Q: The target is an anti-anti-sigma factor from a Gallionellaceae bacterium, possibly just one domain of it.

Target sequence: MSAAFARMHRQNEMPFNLQETHMSIHTQLQDDKARITVSERFDSSLYQHFKRAYAPLLDKHAVRHIEVDVSQVDYLDSAALGMLVLLNESAKNANKSMSLISIPGPVANVLKIANVDKLFSINLPSGVKLNLRDQ

Starting antibody Fv, numbered sequentially along each chain: VH: EVQLVESGGGLVQPGGSLRLSCAASGYTFTSSRMNWVRQAPGKGLEWVGWIDPGTGETTYAADFKRRFTFSLDTSKSTAYLQMNSLRAEDTAVYYCAKEGKIGNIPLRGIGVWGQGTLVTVSS VL: DIQMTQSPSSLSASVGDRVTITCSASQDVIGLLNWYQQKPGKAPKVLIYFIKILESGVPSRFSGSGSGTDFTLTISSLQPEDFATYYCQQGASLRYTFGQGTKVEIK

Modelled complex:
Amino acid sequence: MSAAFARMHRQNEMPFNLQETHMSIHTQLQDDKARITVSERFDSSLYQHFKRAYAPLLDKHAVRHIEVDVSQVDYLDSAALGMLVLLNESAKNANKSMSLISIPGPVANVLKIANVDKLFSINLPSGVKLNLRDQ
Amino acid sequence: EVQLVESGGGLVQPGGSLRLSCAASGYTFTSSRMNWVRQAPGKGLEWVGWIDPGTGETTYAADFKRRFTFSLDTSKSTAYLQMNSLRAEDTAVYYCAKEGKIGNIPLRGIGVWGQGTLVTVSS
Amino acid sequence: DIQMTQSPSSLSASVGDRVTITCSASQDVIGLLNWYQQKPGKAPKVLIYFIKILESGVPSRFSGSGSGTDFTLTISSLQPEDFATYYCQQGASLRYTFGQGTKVEIK
Repeated sequence: MSAAFARMHRQNEMPFNLQETHMSIHTQLQDDKARITVSERFDSSLYQHFKRAYAPLLDKHAVRHIEVDVSQVDYLDSAALGMLVLLNESAKNANKSMSLISIPGPVANVLKIANVDKLFSINLPSGVKLNLRDQ
Repeated sequence: EVQLVESGGGLVQPGGSLRLSCAASGYTFTSSRMNWVRQAPGKGLEWVGWIDPGTGETTYAADFKRRFTFSLDTSKSTAYLQMNSLRAEDTAVYYCAKEGKIGNIPLRGIGVWGQGTLVTVSS
Repeated sequence: DIQMTQSPSSLSASVGDRVTITCSASQDVIGLLNWYQQKPGKAPKVLIYFIKILESGVPSRFSGSGSGTDFTLTISSLQPEDFATYYCQQGASLRYTFGQGTKVEIK
């Protein structure tokens, strides 16, 4: 009975559906870079999960650069644009840099029209610069 | 070029009613929210609310939702602000103001303002 | 509703001065913080969206910054055409709110 109770309590203390909801957000560390990948929808509903993803990175000494990968996003709104600018400001205050990873398409066009590429670099997943204003 | 022209302001007695018009041109009227903002003489900007011409949805600042009503005539690209039970403190210049957009994304902020129309509530 | 508090309410400055205006939100606004300029007798116009993104045609002497609930508009070298009232506005909630304004006057 005690062991069965302990198994039930551990399963009940497993991460909530909030962590499964944040399966559209995941974070990877490699060398001095952290990459936050957002999938599908990037809107105000993700704010708390997005903040939970980046806030610890601002305090990690080993992290020098934060990449936000939006190449798998098919929808973003004004809250997403605000979050990206806010993260960039927060990274600068922590003596870190930020860039985006994107691909040509509707999301990249929004970033171009919003002049987001004037605030930080935007690159292809390959690492090659994505030139939004080449034409 | 986007243009917004307010009309219908004037002098009204306390307790009276007035309907303001906002004629919009130079963009697809149904593509952006229309905001109403007022400014009492010598005072700051006060957001009254918005109406979405595409869906008909409205949002009002708490102080106004009982006395002020937004409506539309999409065939004329015109938004209306109906003001009832007017008080002296409603004296202000009233602006209609098109929400800014990036592509199809509302900026949660105003892109273009009209010149405003003055409403004076006085006996 | 989210209250927006600007400081100072007014200031006097000379052409060439660096001017700083602050805006404090009563709660998190998710980077949806905009700035407007209004000259006497005219309608306002937008200067900045999303803390820091300049509207087209706005001179680079205007800049925005901020984090959390505290935001700043800076004019790096004040010009004669910059004497105006400045407003911040949050778009995070369904109900937008403006700061009370900061009047920048000739010294």

A: Every structure and binding outcome discussed here comes from computational prediction, with nothing measured.

Q: Writing H: and L: for the antibody's heavy and light chains, and leaving target residues unprefixed, what happens with L:L32F and L:F50D together?

A: Predicted affinity falls sharply. In the starting design, our template, L:L32 in CDR-L1 rests against S78 and A79, and L:F50 in CDR-L2 against S78 and L81. The variant has no reliable pose. Added bulk or a charge beside nonpolar L81 could be responsible, but this round cannot separate them.

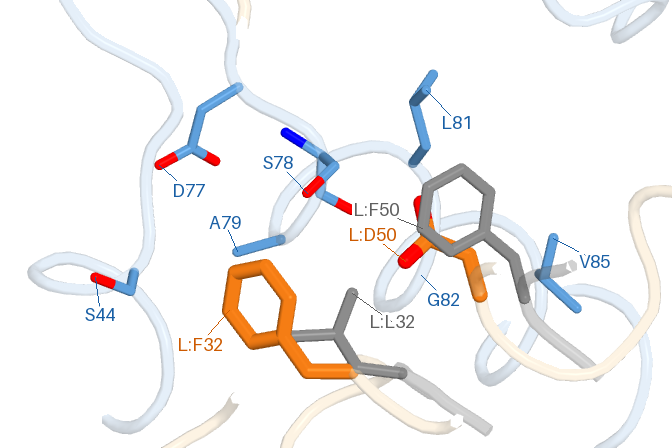
L:L32F and L:F50D near S78, A79 and L81, with old side chains in gray, new ones in orange and target residues in blue. The close-ups each come from a single predicted structure, whose polar contacts are dashed; the discussion ignores those that don't recur across predictions.

Q: And L:L32F alone?

A: It comes out far behind in the prediction. The phenylalanine meets S78 and A79 just as the leucine does, and H:I105 even picks up L81. These contacts don't explain the drop, though a rigid ring may fit poorly so close to the target's helix.

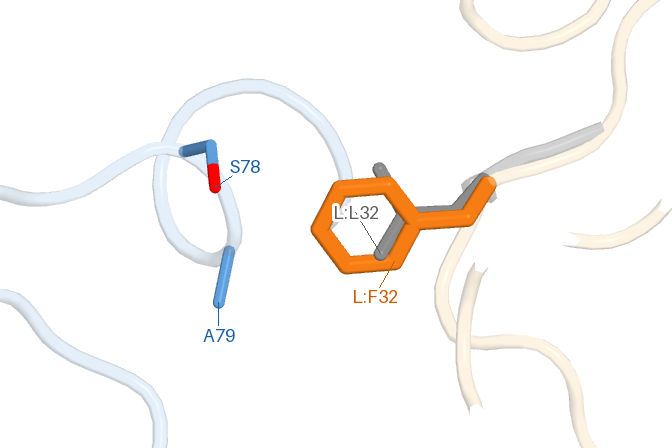
L:L32F beside S78 and A79, with the old binder overlaid on the new pose.

Q: What does L:D28F do in CDR-L1?

A: Predicted affinity falls. The aspartate hydrogen-bonds to Y47 and forms a salt bridge with K51. Phenylalanine lies against both residues but can make neither bond. Although L:I30 gains contact with A79, nonpolar packing seems a poor trade for those polar interactions.

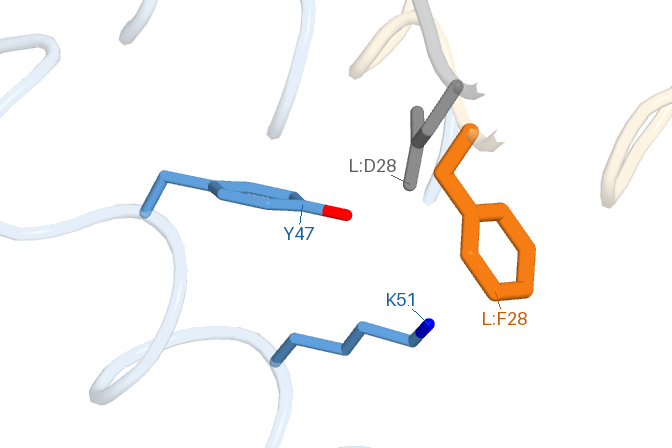
L:D28F with target residues Y47 and K51.

Q: How does L:G31N fare in the same loop?

A: The prediction puts it far behind the template. The glycine only grazes G82 and L86, and with asparagine the complex cannot be placed with confidence. There may be little room for a side chain, or the loop may need a backbone shape that glycine adopts easily.

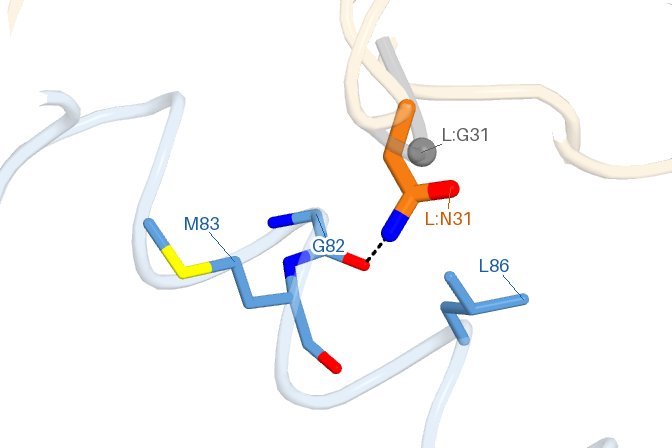
L:G31N near G82, M83 and L86.

Q: What about a round pairing H:R108S with L:F50H?

A: The pair comes out behind in the prediction. In CDR-H3, serine only brushes S78, as the arginine does. Histidine at L:50 keeps S78 but loses L81, plausibly because a smaller, more polar ring is a poorer partner for leucine. Either swap could account for the decline.

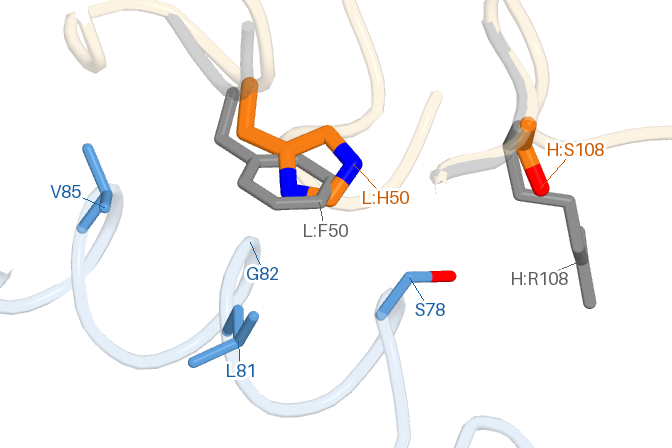
H:R108S and L:F50H around S78, L81, G82 and V85.

Q: And L:G31D with L:L32A?

A: Predicted affinity drops steeply. No dependable pose emerges, so the new contacts are unknown. Aspartate would bring a charge where glycine sits near G82 and L86, while alanine removes most of the side chain that covers S78 and A79. Both are plausible liabilities.

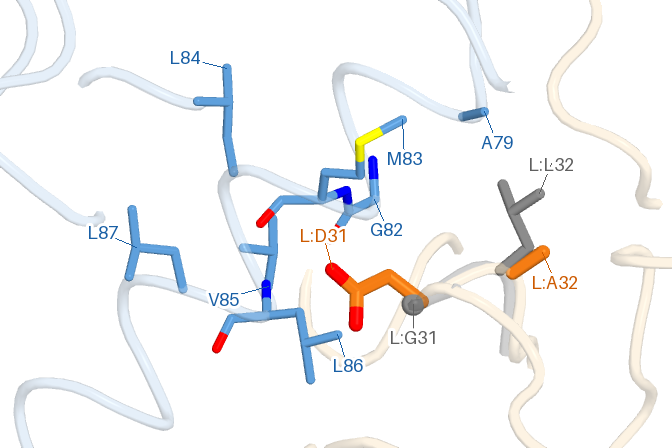
L:G31D and L:L32A near A79, G82 and L86, with the variant overlaid on the template's pose.

Q: What comes of combining L:L32F with L:F50T?

A: This variant lands far behind in the prediction. L:F32 retains S78 and A79, while the short threonine touches L81 but loses S78, which the original ring also reaches. Since L:L32F alone already causes a large decline, the threonine's share is unclear.

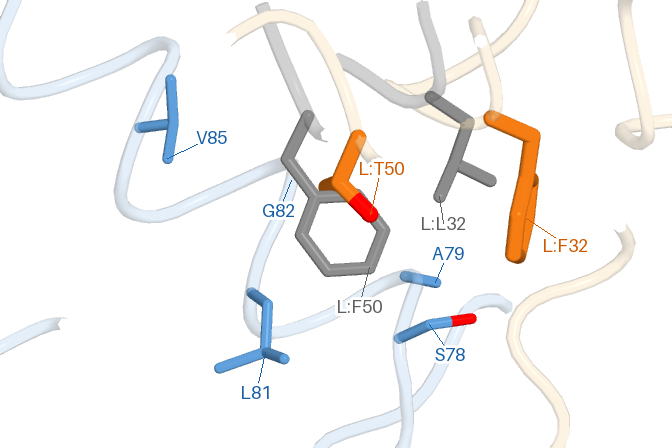
L:L32F and L:F50T facing S78, A79 and L81.

Q: In CDR-L2, what is the effect of L:K52R with L:I53T?

A: There is a large fall in predicted affinity. In the template, L:K52 forms a salt bridge with E89 and lies against V85 and L119, which L:I53 also touches. The variant's pose is too uncertain to read. Arginine keeps the charge but changes its shape, near the similarly positive K92, and threonine makes a hydrophobic contact more polar. Either might disturb the fit.

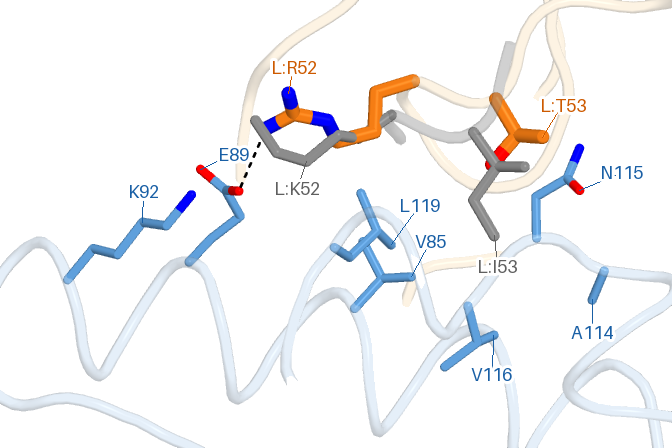
L:K52R and L:I53T near V85, E89, K92 and L119.

Q: How does H:R108Y compare with the template?

A: It comes out behind in the prediction. Tyrosine settles against S78, which the arginine scarcely reaches, so closer contact is not enough. The lost positive charge could matter, but the contacts don't establish a cause.

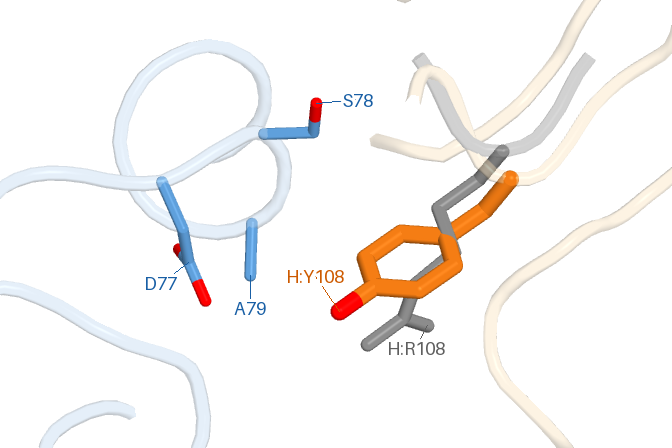
H:R108Y beside D77, S78 and A79.

Q: What does L:G31P give?

A: Predicted affinity falls a long way. Proline presses against G82 and L86 more than glycine does, but L:I51 loses its contact with V85. Every replacement tried at L:31 fares badly, alone or paired, which suggests that the site needs glycine's small size or backbone freedom.

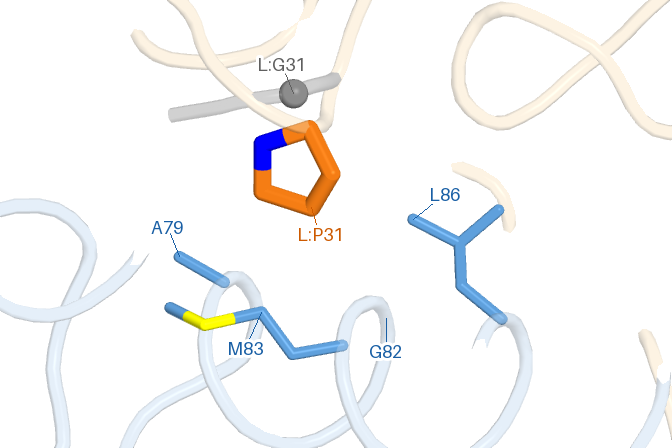
L:G31P near G82 and L86, with the old binder overlaid on the new pose.

Q: And the swap H:R108K?

A: The prediction places it far behind. The arginine's light touch on S78 gives way to a complex with no trustworthy pose. Lysine is also positive, so charge alone cannot explain the preference for arginine. Its reach or its hydrogen-bonding guanidinium group may matter. So far, the starting design remains the template.

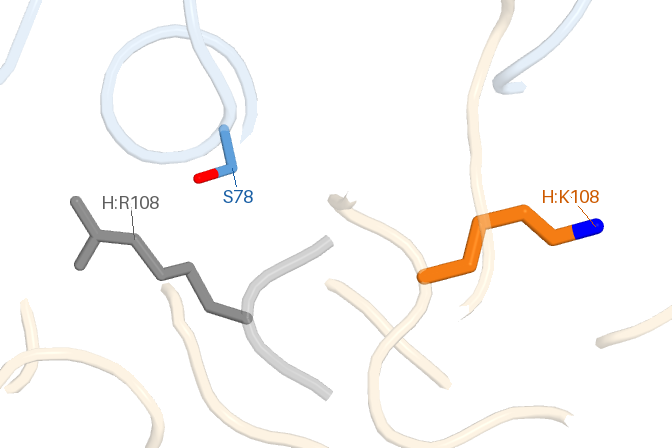
H:R108K near S78, with the variant overlaid on the template's pose.

Q: What happens with H:I102V in CDR-H3?

A: Predicted affinity rises, and this variant becomes the template. Valine touches I113 and A114, just as isoleucine does, with one carbon fewer. The contacts don't reveal the reason, but a shorter side chain may sit more comfortably against this nonpolar helix surface.

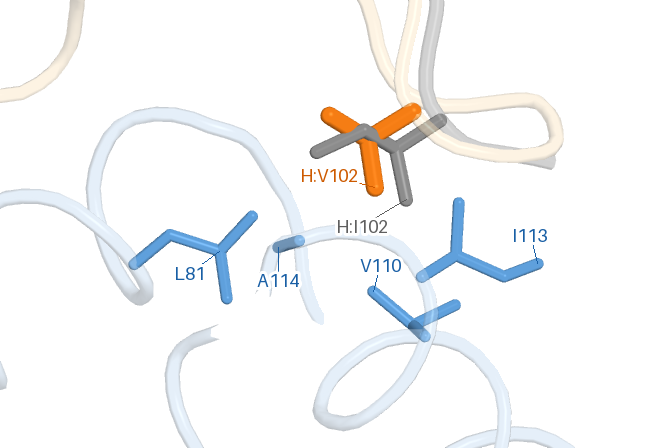
H:I102V among L81, V110, I113 and A114.

Q: From there, what do H:V102A and L:L54F do together?

A: They come out ahead in the prediction, and both carry forward. Alanine still meets I113 and A114, while phenylalanine at L:54, like the leucine, only skims N115. Elsewhere, H:R108 gains a hydrogen bond to S78, L:F50 reaches G82 and L:I53 reaches V116. H:I105 loses L76, and L:S67 loses a hydrogen bond to N93. The antibody may be settling into a better position, though neither swap can be credited separately.

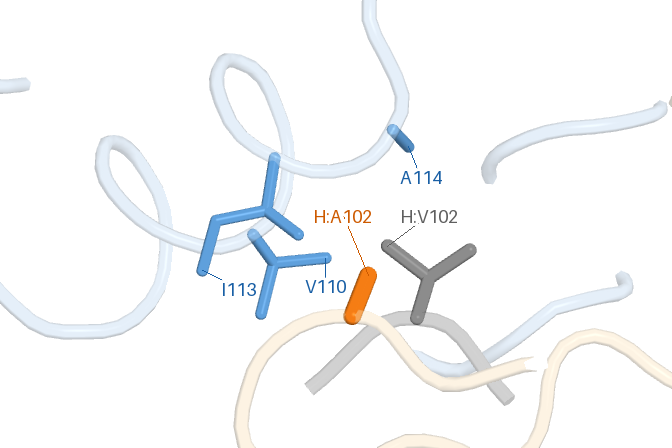
H:V102A against V110, I113 and A114.

Q: How about H:G103H with L:F54Y?

A: Predicted affinity falls, so the template stays. Where the CDR-H3 glycine hardly touches I113, histidine lies against the target's P106 and V110. Tyrosine at L:54 remains at the fringe of N115. H:I105 gains Y75, but the framework residue L:G66 loses its backbone hydrogen bond to E89. A shift in the pose may cost more than the new contacts bring, and either swap could cause it.

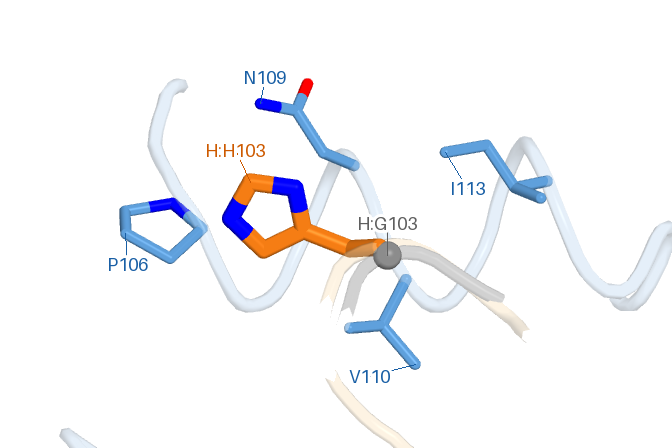
H:G103H near the target's P106, N109, V110 and I113.

Q: What does the round with L:I51F show?

A: The variant comes out ahead in the prediction and takes over as the template. In CDR-L2, isoleucine touches V85 and L86, and phenylalanine keeps both while extending to E89. L:K52 no longer packs against E89 but retains the salt bridge. The broader ring probably covers this hydrophobic stretch of helix more fully.

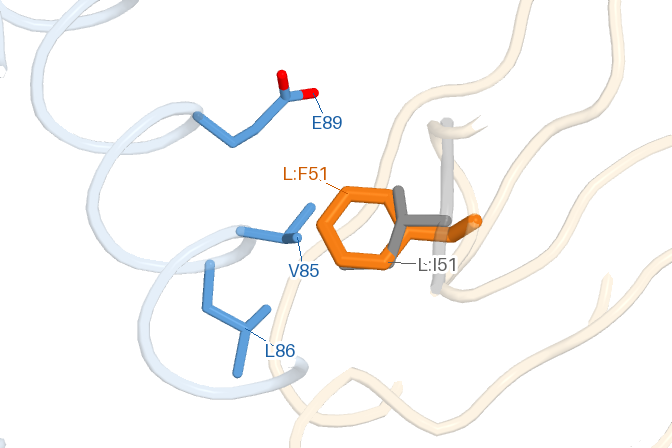
L:I51F alongside V85, L86 and E89.

Q: And L:I30L in CDR-L1?

A: Predicted affinity is essentially unchanged, and the swap is not kept. Isoleucine touches Y47 and A79, whereas leucine touches Y47 and S44, and H:P106 gains a backbone hydrogen bond to S78. The two similarly sized hydrophobic side chains appear to serve about equally well.

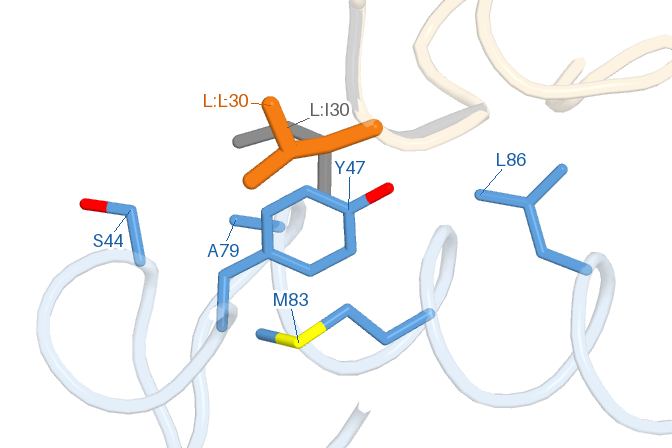
L:I30L near S44, Y47 and A79.

Q: Which design is best overall?

A: It is the template carrying H:I102A, L:I51F and L:L54F. It comes out far ahead of the start in the prediction, with a confidently modelled interface.

Its sequence is: VH: EVQLVESGGGLVQPGGSLRLSCAASGYTFTSSRMNWVRQAPGKGLEWVGWIDPGTGETTYAADFKRRFTFSLDTSKSTAYLQMNSLRAEDTAVYYCAKEGKAGNIPLRGIGVWGQGTLVTVSS VL: DIQMTQSPSSLSASVGDRVTITCSASQDVIGLLNWYQQKPGKAPKVLIYFFKIFESGVPSRFSGSGSGTDFTLTISSLQPEDFATYYCQQGASLRYTFGQGTKVEIK

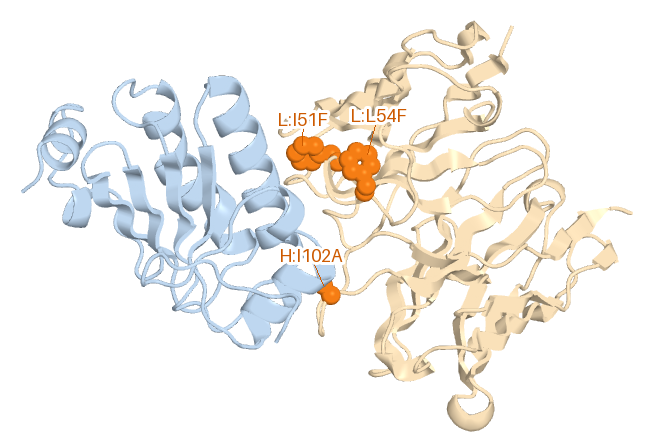
The whole final complex, with the target in pale blue, the binder in pale orange and side chains that differ from the start as orange spheres.

Q: What does this target want from a binder?

A: The predictions favor close, mostly nonpolar coverage of the helix from S78 to E89. That means leucine at L:32 over S78 and A79, phenylalanine at L:50 over L81 and G82, and phenylalanine at L:51 over V85 and L86, with glycine kept at L:31. Either isoleucine or leucine suits L:30 beside Y47.

On the neighboring patch, they favor a small nonpolar residue at H:102 against V110, I113 and A114. The best design also places H:I105 against D77, S78 and V110, and L:I53 against V116 and L119, though neither position is tested alone.

The favored polar partners are aspartate at L:28 for Y47 and K51, and arginine at H:108 for S78. The best design also holds E89 through L:K52 and the backbone of L:G66.

The predictions argue against replacing L:G31 or H:R108, putting a ring at L:32, or trading the L:D28 salt bridge for packing. Polar residues at L:50 or L:53 and bulk at H:103 also look unpromising, though that evidence comes only from paired swaps.